The target is a bacterial anti-sigma factor antagonist.

Target sequence: MSVKLNSRQVGDVTVIDAAGRITLGEGTISLRDLIRDTLGGGHKKVLLNLGEVNYIDSSGIGELVSAFTTVTNQGGQLKLLNLNKRIQDLLQITKLYTVFEAHDDEAAAIRSFS

Starting minibinder sequence: SSEELKKIFKKYSAEIKDDVERLKAAVKRYVEAVEDDDADEDEVAEAKEYAGLMALRLFSTILQFIREVLKVLNQ

A model of the two together, with the target as the first chain:
Amino acid sequence: MSVKLNSRQVGDVTVIDAAGRITLGEGTISLRDLIRDTLGGGHKKVLLNLGEVNYIDSSGIGELVSAFTTVTNQGGQLKLLNLNKRIQDLLQITKLYTVFEAHDDEAAAIRSFS
Amino acid sequence: SSEELKKIFKKYSAEIKDDVERLKAAVKRYVEAVEDDDADEDEVAEAKEYAGLMALRLFSTILQFIREVLKVLNQ
């Protein structure tokens, strides 16, 4: 079972809606490819909506970090939306809460890019 | 300032050392689980996952360190 990813534009922000599982393999590859394609299209404001992600492991978290660094290296911003308890716990144990900006409300997240 | 940089280096040197020790312990646990012929498959998987989390923890600390250094250099 793999992640389902859909992208949409809200103003100049690209919102990526993720659902399912982000684990090593198809899930992490799909996310990586979509981030590359998004940046290739000139979109450098990325909001990753994790509200329907029901499972993620260390490899999935690693891919979030890779996505963040890839976007940041091109002068963009990547932010997270709708973290569940598991994702929050993984960000705590890894101290990645210091790296990621996370929001619980899409409109507020969109405004934070300005 | 050079004093701000010295404080940043001292703080993050200690944190990096701690994170490295955590990672070393996690890797050791994983290697021991793999080498144990009687090890539970769940124990091996859990040890592997935890080692991954500790690697990410070290990365996070290094990233913070870099950002703090760059903040001072760009004042």
């Amino acid at each position: 079972m793999s992640v389902k990813l859909n992208s949409r534009q809200v103003g100049d922000v690209t919102v990526i809606d993720a659902a399912g599982r982000i684990t090593l393999g198809e899930g992490t590859i799909s996310l990586r490819d979509l981030i590359r394609d998004t940046l290739g299209g000139g979109h450098k404001k990325v909001l990753l909506n994790l509200g329907e992600v029901n499972y993620i492991d260390s490899s999935g978290i690693g891919e979030l970090v890779s996505a963040f660094t890839t976007v940041t290296n091109q002068g963009g911003q990547l932010k997270l939306l709708n973290l569940n308890k598991r994702i929050q716990d993984l960000l705590q144990i890894t101290k990645l809460y210091t790296v990621f900006e996370a929001h619980d409300d899409e409109a507020a997240a969109i405004r934070s890019f300005s | 300032s050079s004093e701000e940089l010295k404080k940043i280096f001292k703080k993050y040197s200690a944190e990096i050392k701690d994170d490295v020790e955590r990672l070393k312990a996690a890797v050791k646990r994983y290697v021991e689980a793999v080498e144990d012929d009687d090890a539970d498959e769940d124990e091996v998987a859990e040890a592997k996952e935890y080692a991954g989390l500790m690697a990410l923890r070290l990365f996070s600390t290094i990233l913070q360190f870099i950002r703090e250094v760059l903040k001072v250099l760009n004042q």

All structures and binding outcomes here are computed predictions, so experiments could tell a different story.

The first design combines G52→M, M54→L and S60→F on the binder's second helix. Predicted binding after these substitutions is far weaker. S60 hydrogen-bonds to the backbone of target K95, whereas F60 gives up that bond and rests against target V65 and L96. Binder L56 and F59 lose packing too, which suggests that the ring crowds its neighbours. L54 only grazes target I93 and M52 adds no firm contact, so the blame may be shared. The starting sequence remains the baseline.

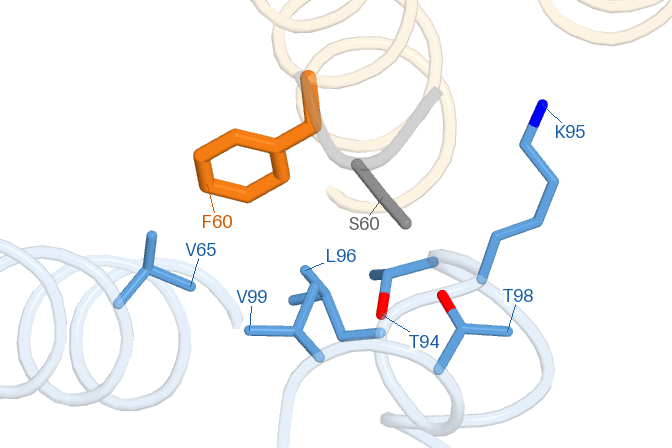
S60→F, with the old side chain in gray, the new one in orange, and target residues including V65, K95 and L96 in blue. Each close-up shows one of several predicted models, with close polar atoms joined by dashes; only those that persist from model to model count as bonds in the text.

Engineered into the baseline, L63→A, Q64→I and R67→L loosen modelled binding to the target. All sit toward the end of helix 2. Alanine no longer reaches target V99, and the aliphatic replacements at 64 and 67 cannot make the original hydrogen bonds to target T98. This end of the helix seems to lose its grip, though the individual effects can't be separated. None is kept.

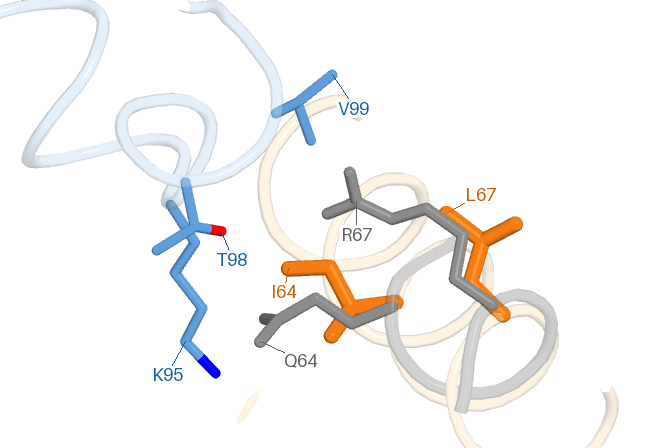
Q64→I and R67→L beside target K95, T98 and V99.

Together, V31→K, E49→D and L63→F may render the binder more potent than the baseline at binding the target, according to the prediction. F63 keeps the contact with target V99 and also reaches target F68, a plausible aromatic pairing. The shorter D49 still sits near the like charge of target D57, but retains the hydrogen bonding to target S58 and now engages it through its own backbone as well. K31, on helix 1, makes no lasting contact. No single substitution can be credited, and all three enter the baseline.

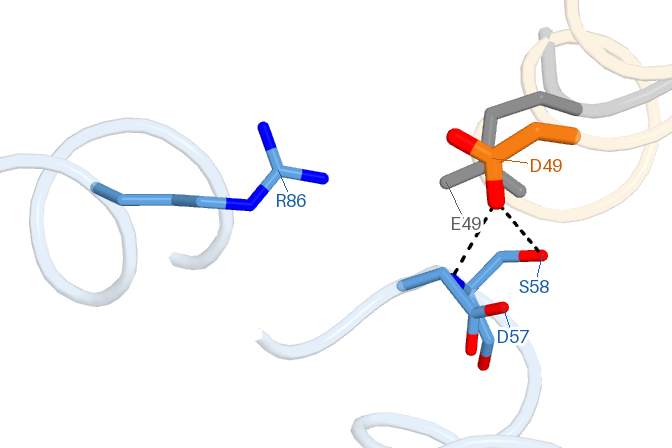
E49→D with target D57, S58 and R86.

The E15→M, S60→N and Q64→K substitutions sharply reduce predicted affinity. Methionine removes a salt bridge from helix 1 to target K95. N60 and K64 both hydrogen-bond to that lysine's backbone, but binder F59 comes away from target V65 and L96. My reading is that the new polar contacts don't repay the lost packing and charge pairing. The baseline stands.

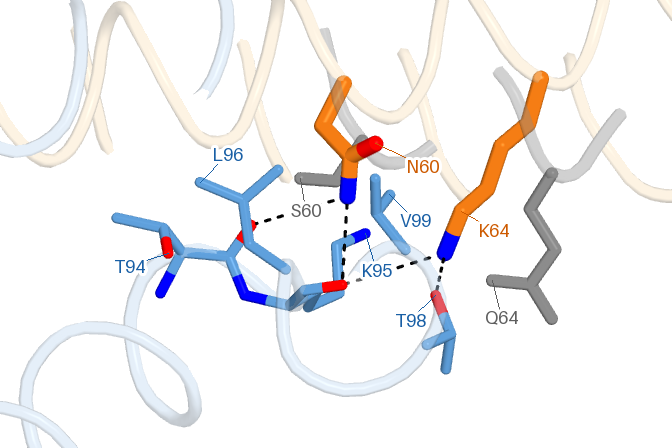
S60→N and Q64→K near target T94, K95, L96 and T98.

The computed binding call for R57→E is a loss. Binder R57, midway along helix 2, lies close to the positive charge of target K95, and glutamate does turn that pairing into a salt bridge. However, the arginine's hydrogen bond to the backbone of target I93 disappears, and binder E15 and T61 lose their bonds to K95. The new acid may simply compete for a lysine that already has partners. R57 stays.

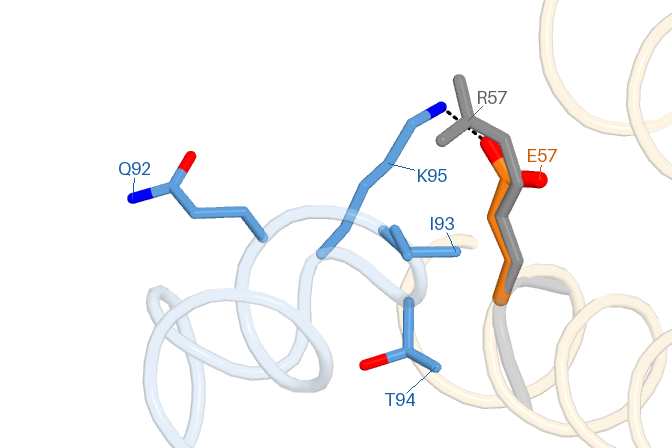
R57→E alongside target Q92, I93, T94 and K95.

Consider M54→L, R57→E and Q64→W together, which worsen modelled binding by a wide margin. E57 makes the same trade as it does alone. W64 lies against target T98 and V99 and hydrogen-bonds to the threonine, while L54 loses the methionine's faint contact with target I93. Since the drop exceeds that of R57→E alone, one or both added substitutions probably hurt, although the contacts don't show how. The set is discarded.

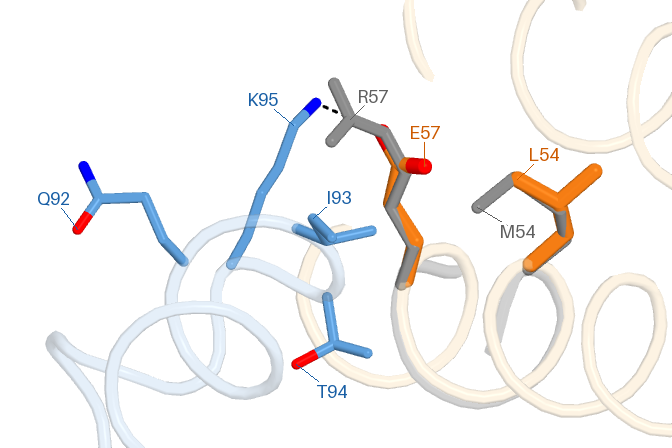
R57→E and M54→L with the target stretch from Q92 to K95.

Predicted binding after F59→W is stronger. The phenylalanine on helix 2 already touches target V65 and L96, and the larger indole keeps those contacts while extending to target T69 and V99. The gain belongs to this substitution alone, and likely comes from covering more of a largely hydrophobic patch. W59 joins the baseline.

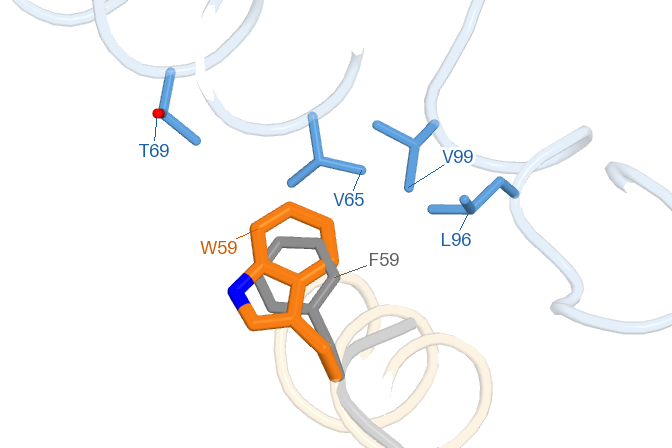
F59→W among target V65, T69, L96 and V99.

Engineered into this new baseline, S60→N loosens computed binding. The serine hydrogen-bonds to the backbone of target T94 and nestles against target K95 and L96. Asparagine adds hydrogen bonds to the K95 backbone and to target T98, yet binder W59 loses target V99 and binder F63 loses target F68. A larger residue here apparently keeps the nearby rings from seating properly, and extra hydrogen bonds don't compensate. S60 is retained.

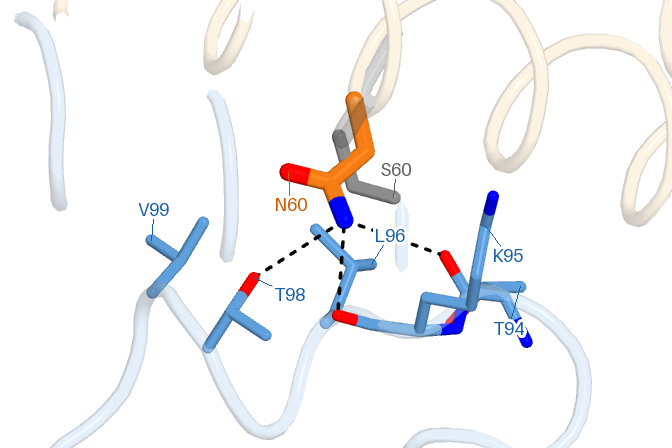
S60→N next to target T94, K95, L96 and T98.

L56→Y may leave the binder about as potent at binding as the baseline, going by the prediction. Both side chains reach from helix 2 to target I61, G62 and T94. Tyrosine exchanges target S58 for V65, while binder S60 slips off target L96. That looks like packing being redistributed with no net benefit, and the baseline keeps leucine.

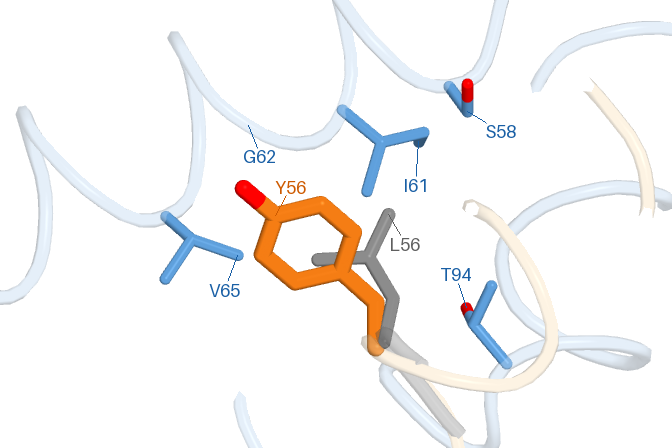
L56→Y with target S58, I61, G62, V65 and T94.

The R67→Q substitution is roughly neutral for predicted affinity. Arginine, at the far edge of the interface, hydrogen-bonds to the backbone of target T98, and glutamine finds no stable partner. The bond seems to be worth little, perhaps because water competes well at the rim. The substitution is not carried forward.

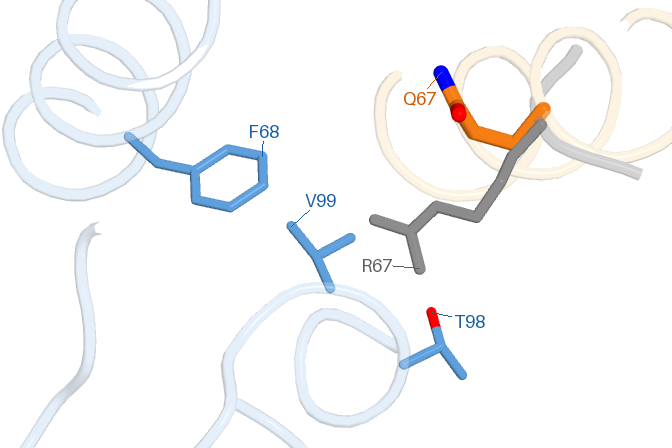
R67→Q shown with target F68, T98 and V99.

For D18→E, S60→A and Q64→M, the computed binding call is essentially no change. Position 18 on helix 1 stays clear of the target with either acid. A60 lacks the serine's hydrogen bond to target T94 but still fits against target K95 and L96, and M64 leans on target T98 as glutamine does. Taken with the phenylalanine and asparagine results, this suggests that small size matters more than hydrogen bonding at position 60. The baseline is unchanged.

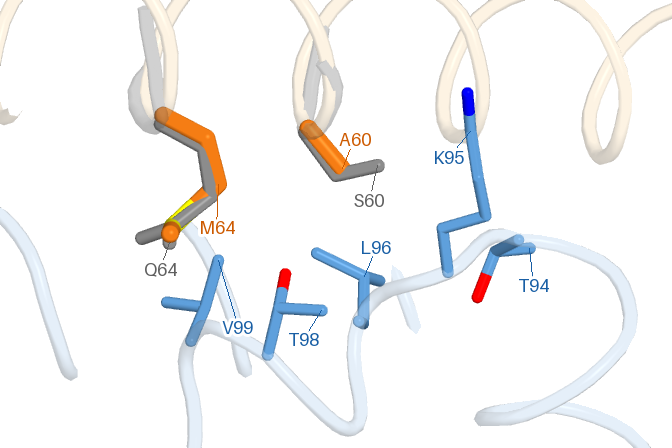
S60→A and Q64→M beside target T94, K95, L96 and T98.

Consider E15→Q, which tends to leave modelled binding alone. The neutral amide gives up the salt bridge and only brushes target K95. Binder D19 still pairs with that lysine, and binder Q64 picks up a hydrogen bond to target T98, either of which might cushion the loss. E15 stays, though its salt bridge appears dispensable.

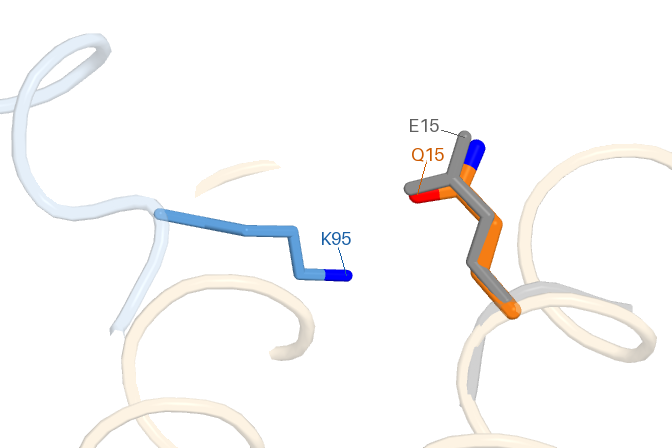
E15→Q and target K95.

Predicted binding after D49→I, G52→S and R57→D is far weaker. This design can't be placed reliably on the target, so its contacts are unknown. Chemically, isoleucine cannot reproduce the side-chain hydrogen bonding of D49 to target S58, and aspartate is a poor stand-in for the arginine that bonds to the backbone of target I93. Serine also adds bulk where glycine skims target S58. Any of these could contribute, and none is adopted.

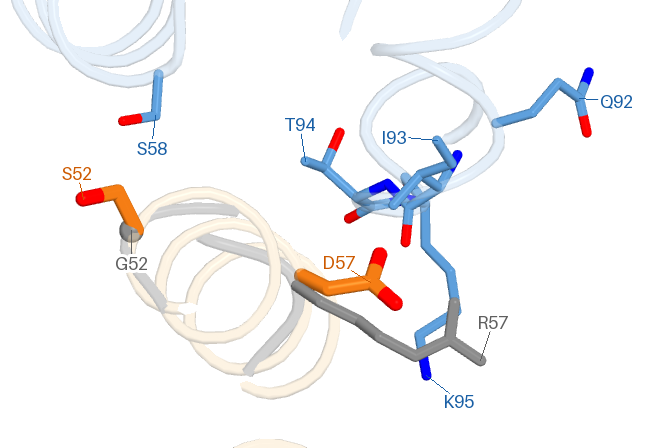
R57→D and G52→S, with the variant overlaid on the baseline's pose, near target S58, I93, T94 and K95.

Engineered into the baseline, L56→I more or less preserves computed binding. Isoleucine holds on to target S58, I61 and T94 and trades target G62 for L96, while binder W59 and S60 each give up some packing. As with tyrosine, the site seems to accept a differently shaped, largely hydrophobic side chain without rewarding it. L56 remains.

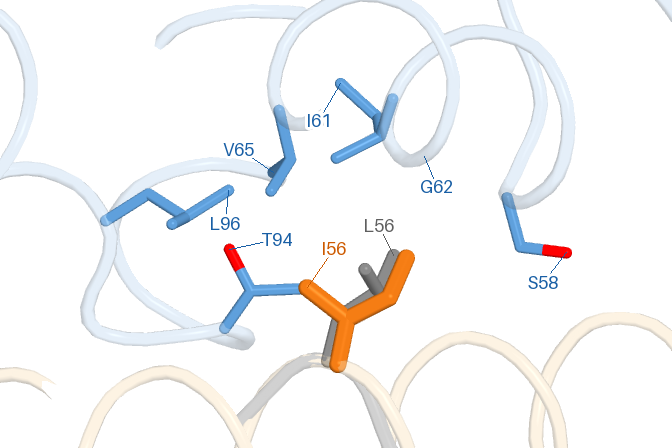
L56→I among target S58, I61, G62, T94 and L96.

R57→G is expected to render the binder less potent at binding than the baseline. Glycine removes the like charge beside target K95, but it also loses the hydrogen bond to target I93 and most of the contact with target T94 and K95. The salt bridge from binder E15 goes too, and glycine may destabilize the helix. Since reversing the charge and removing the side chain both hurt, arginine's contacts probably outweigh any repulsion. It is kept.

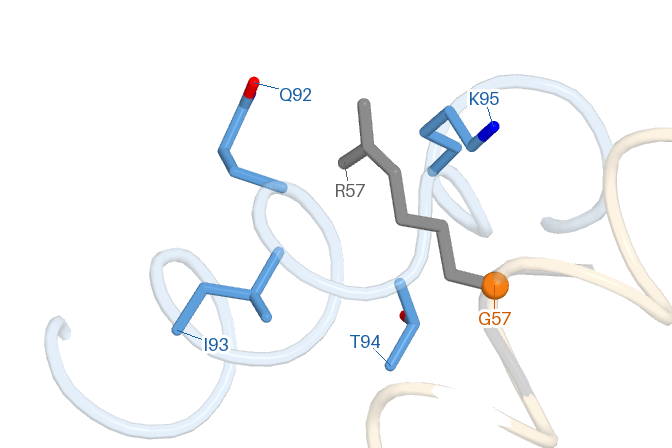
R57→G facing target Q92, I93, T94 and K95.

The S13→G, F63→Y and Q64→M substitutions are together about neutral for predicted affinity. Position 13 on helix 1 has no persistent target contact before or after. Y63 meets target F68 and V99 just as phenylalanine does, consistent with the ring being the useful feature, and M64 again rests on target T98. Binder R67 loses its hydrogen bond to that threonine with no evident penalty. The baseline stays as it is.

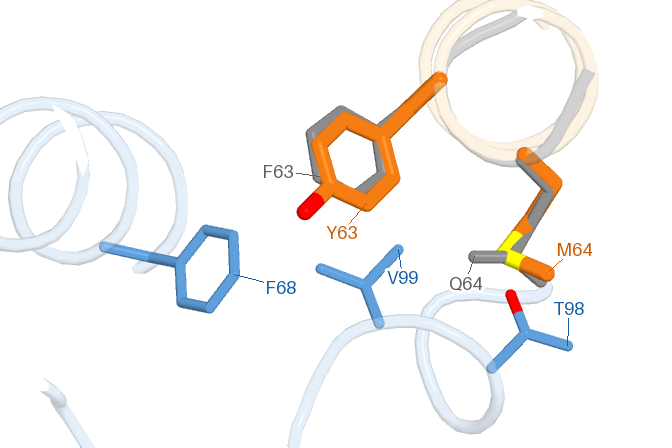
F63→Y and Q64→M with target F68, T98 and V99.

The best design overall carries V31→K, E49→D, F59→W and L63→F. It is predicted to bind better than the starting sequence, and its interface is modelled with confidence.

Final sequence: SSEELKKIFKKYSAEIKDDVERLKAAVKRYKEAVEDDDADEDEVAEAKDYAGLMALRLWSTIFQFIREVLKVLNQ

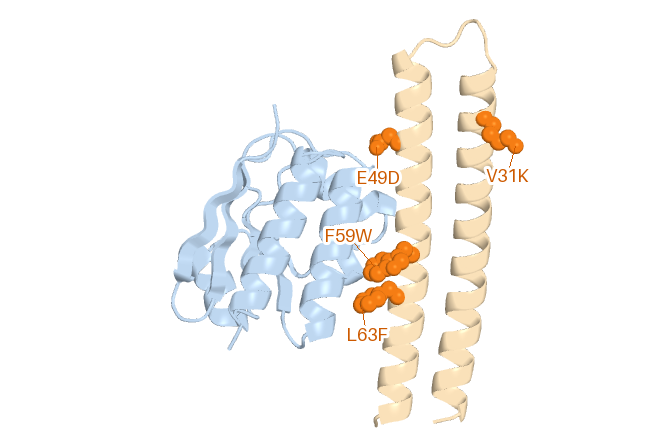
The whole final complex, with the target in pale blue, the binder in pale orange, and side chains that differ from the start as orange spheres.

For this target, the predictions favor a helix that presents large hydrophobic side chains around a small one. The clearest gain is tryptophan at binder position 59, covering target V65, T69, L96 and V99. An aromatic at 63 suits target F68 and V99, though its benefit is never isolated. Binder L53 covers target L90, I93 and T94, and position 56 takes leucine, isoleucine or tyrosine against target I61. Position 60 does best as serine or alanine.

Among the binder's polar residues, the predictions favor arginine at 57 for the backbone of target I93. The best design also uses D49 to hydrogen-bond with target S58, and surrounds target K95 with E15, D19 and T61. There is some latitude at the edges, where glutamine is tolerated at 15 or 67 and methionine at 64. The things to avoid are an acid or glycine at 57, added bulk at 60, stripping the contacts at 63, 64 and 67 together, and gaining new polar contacts at the expense of aromatic packing.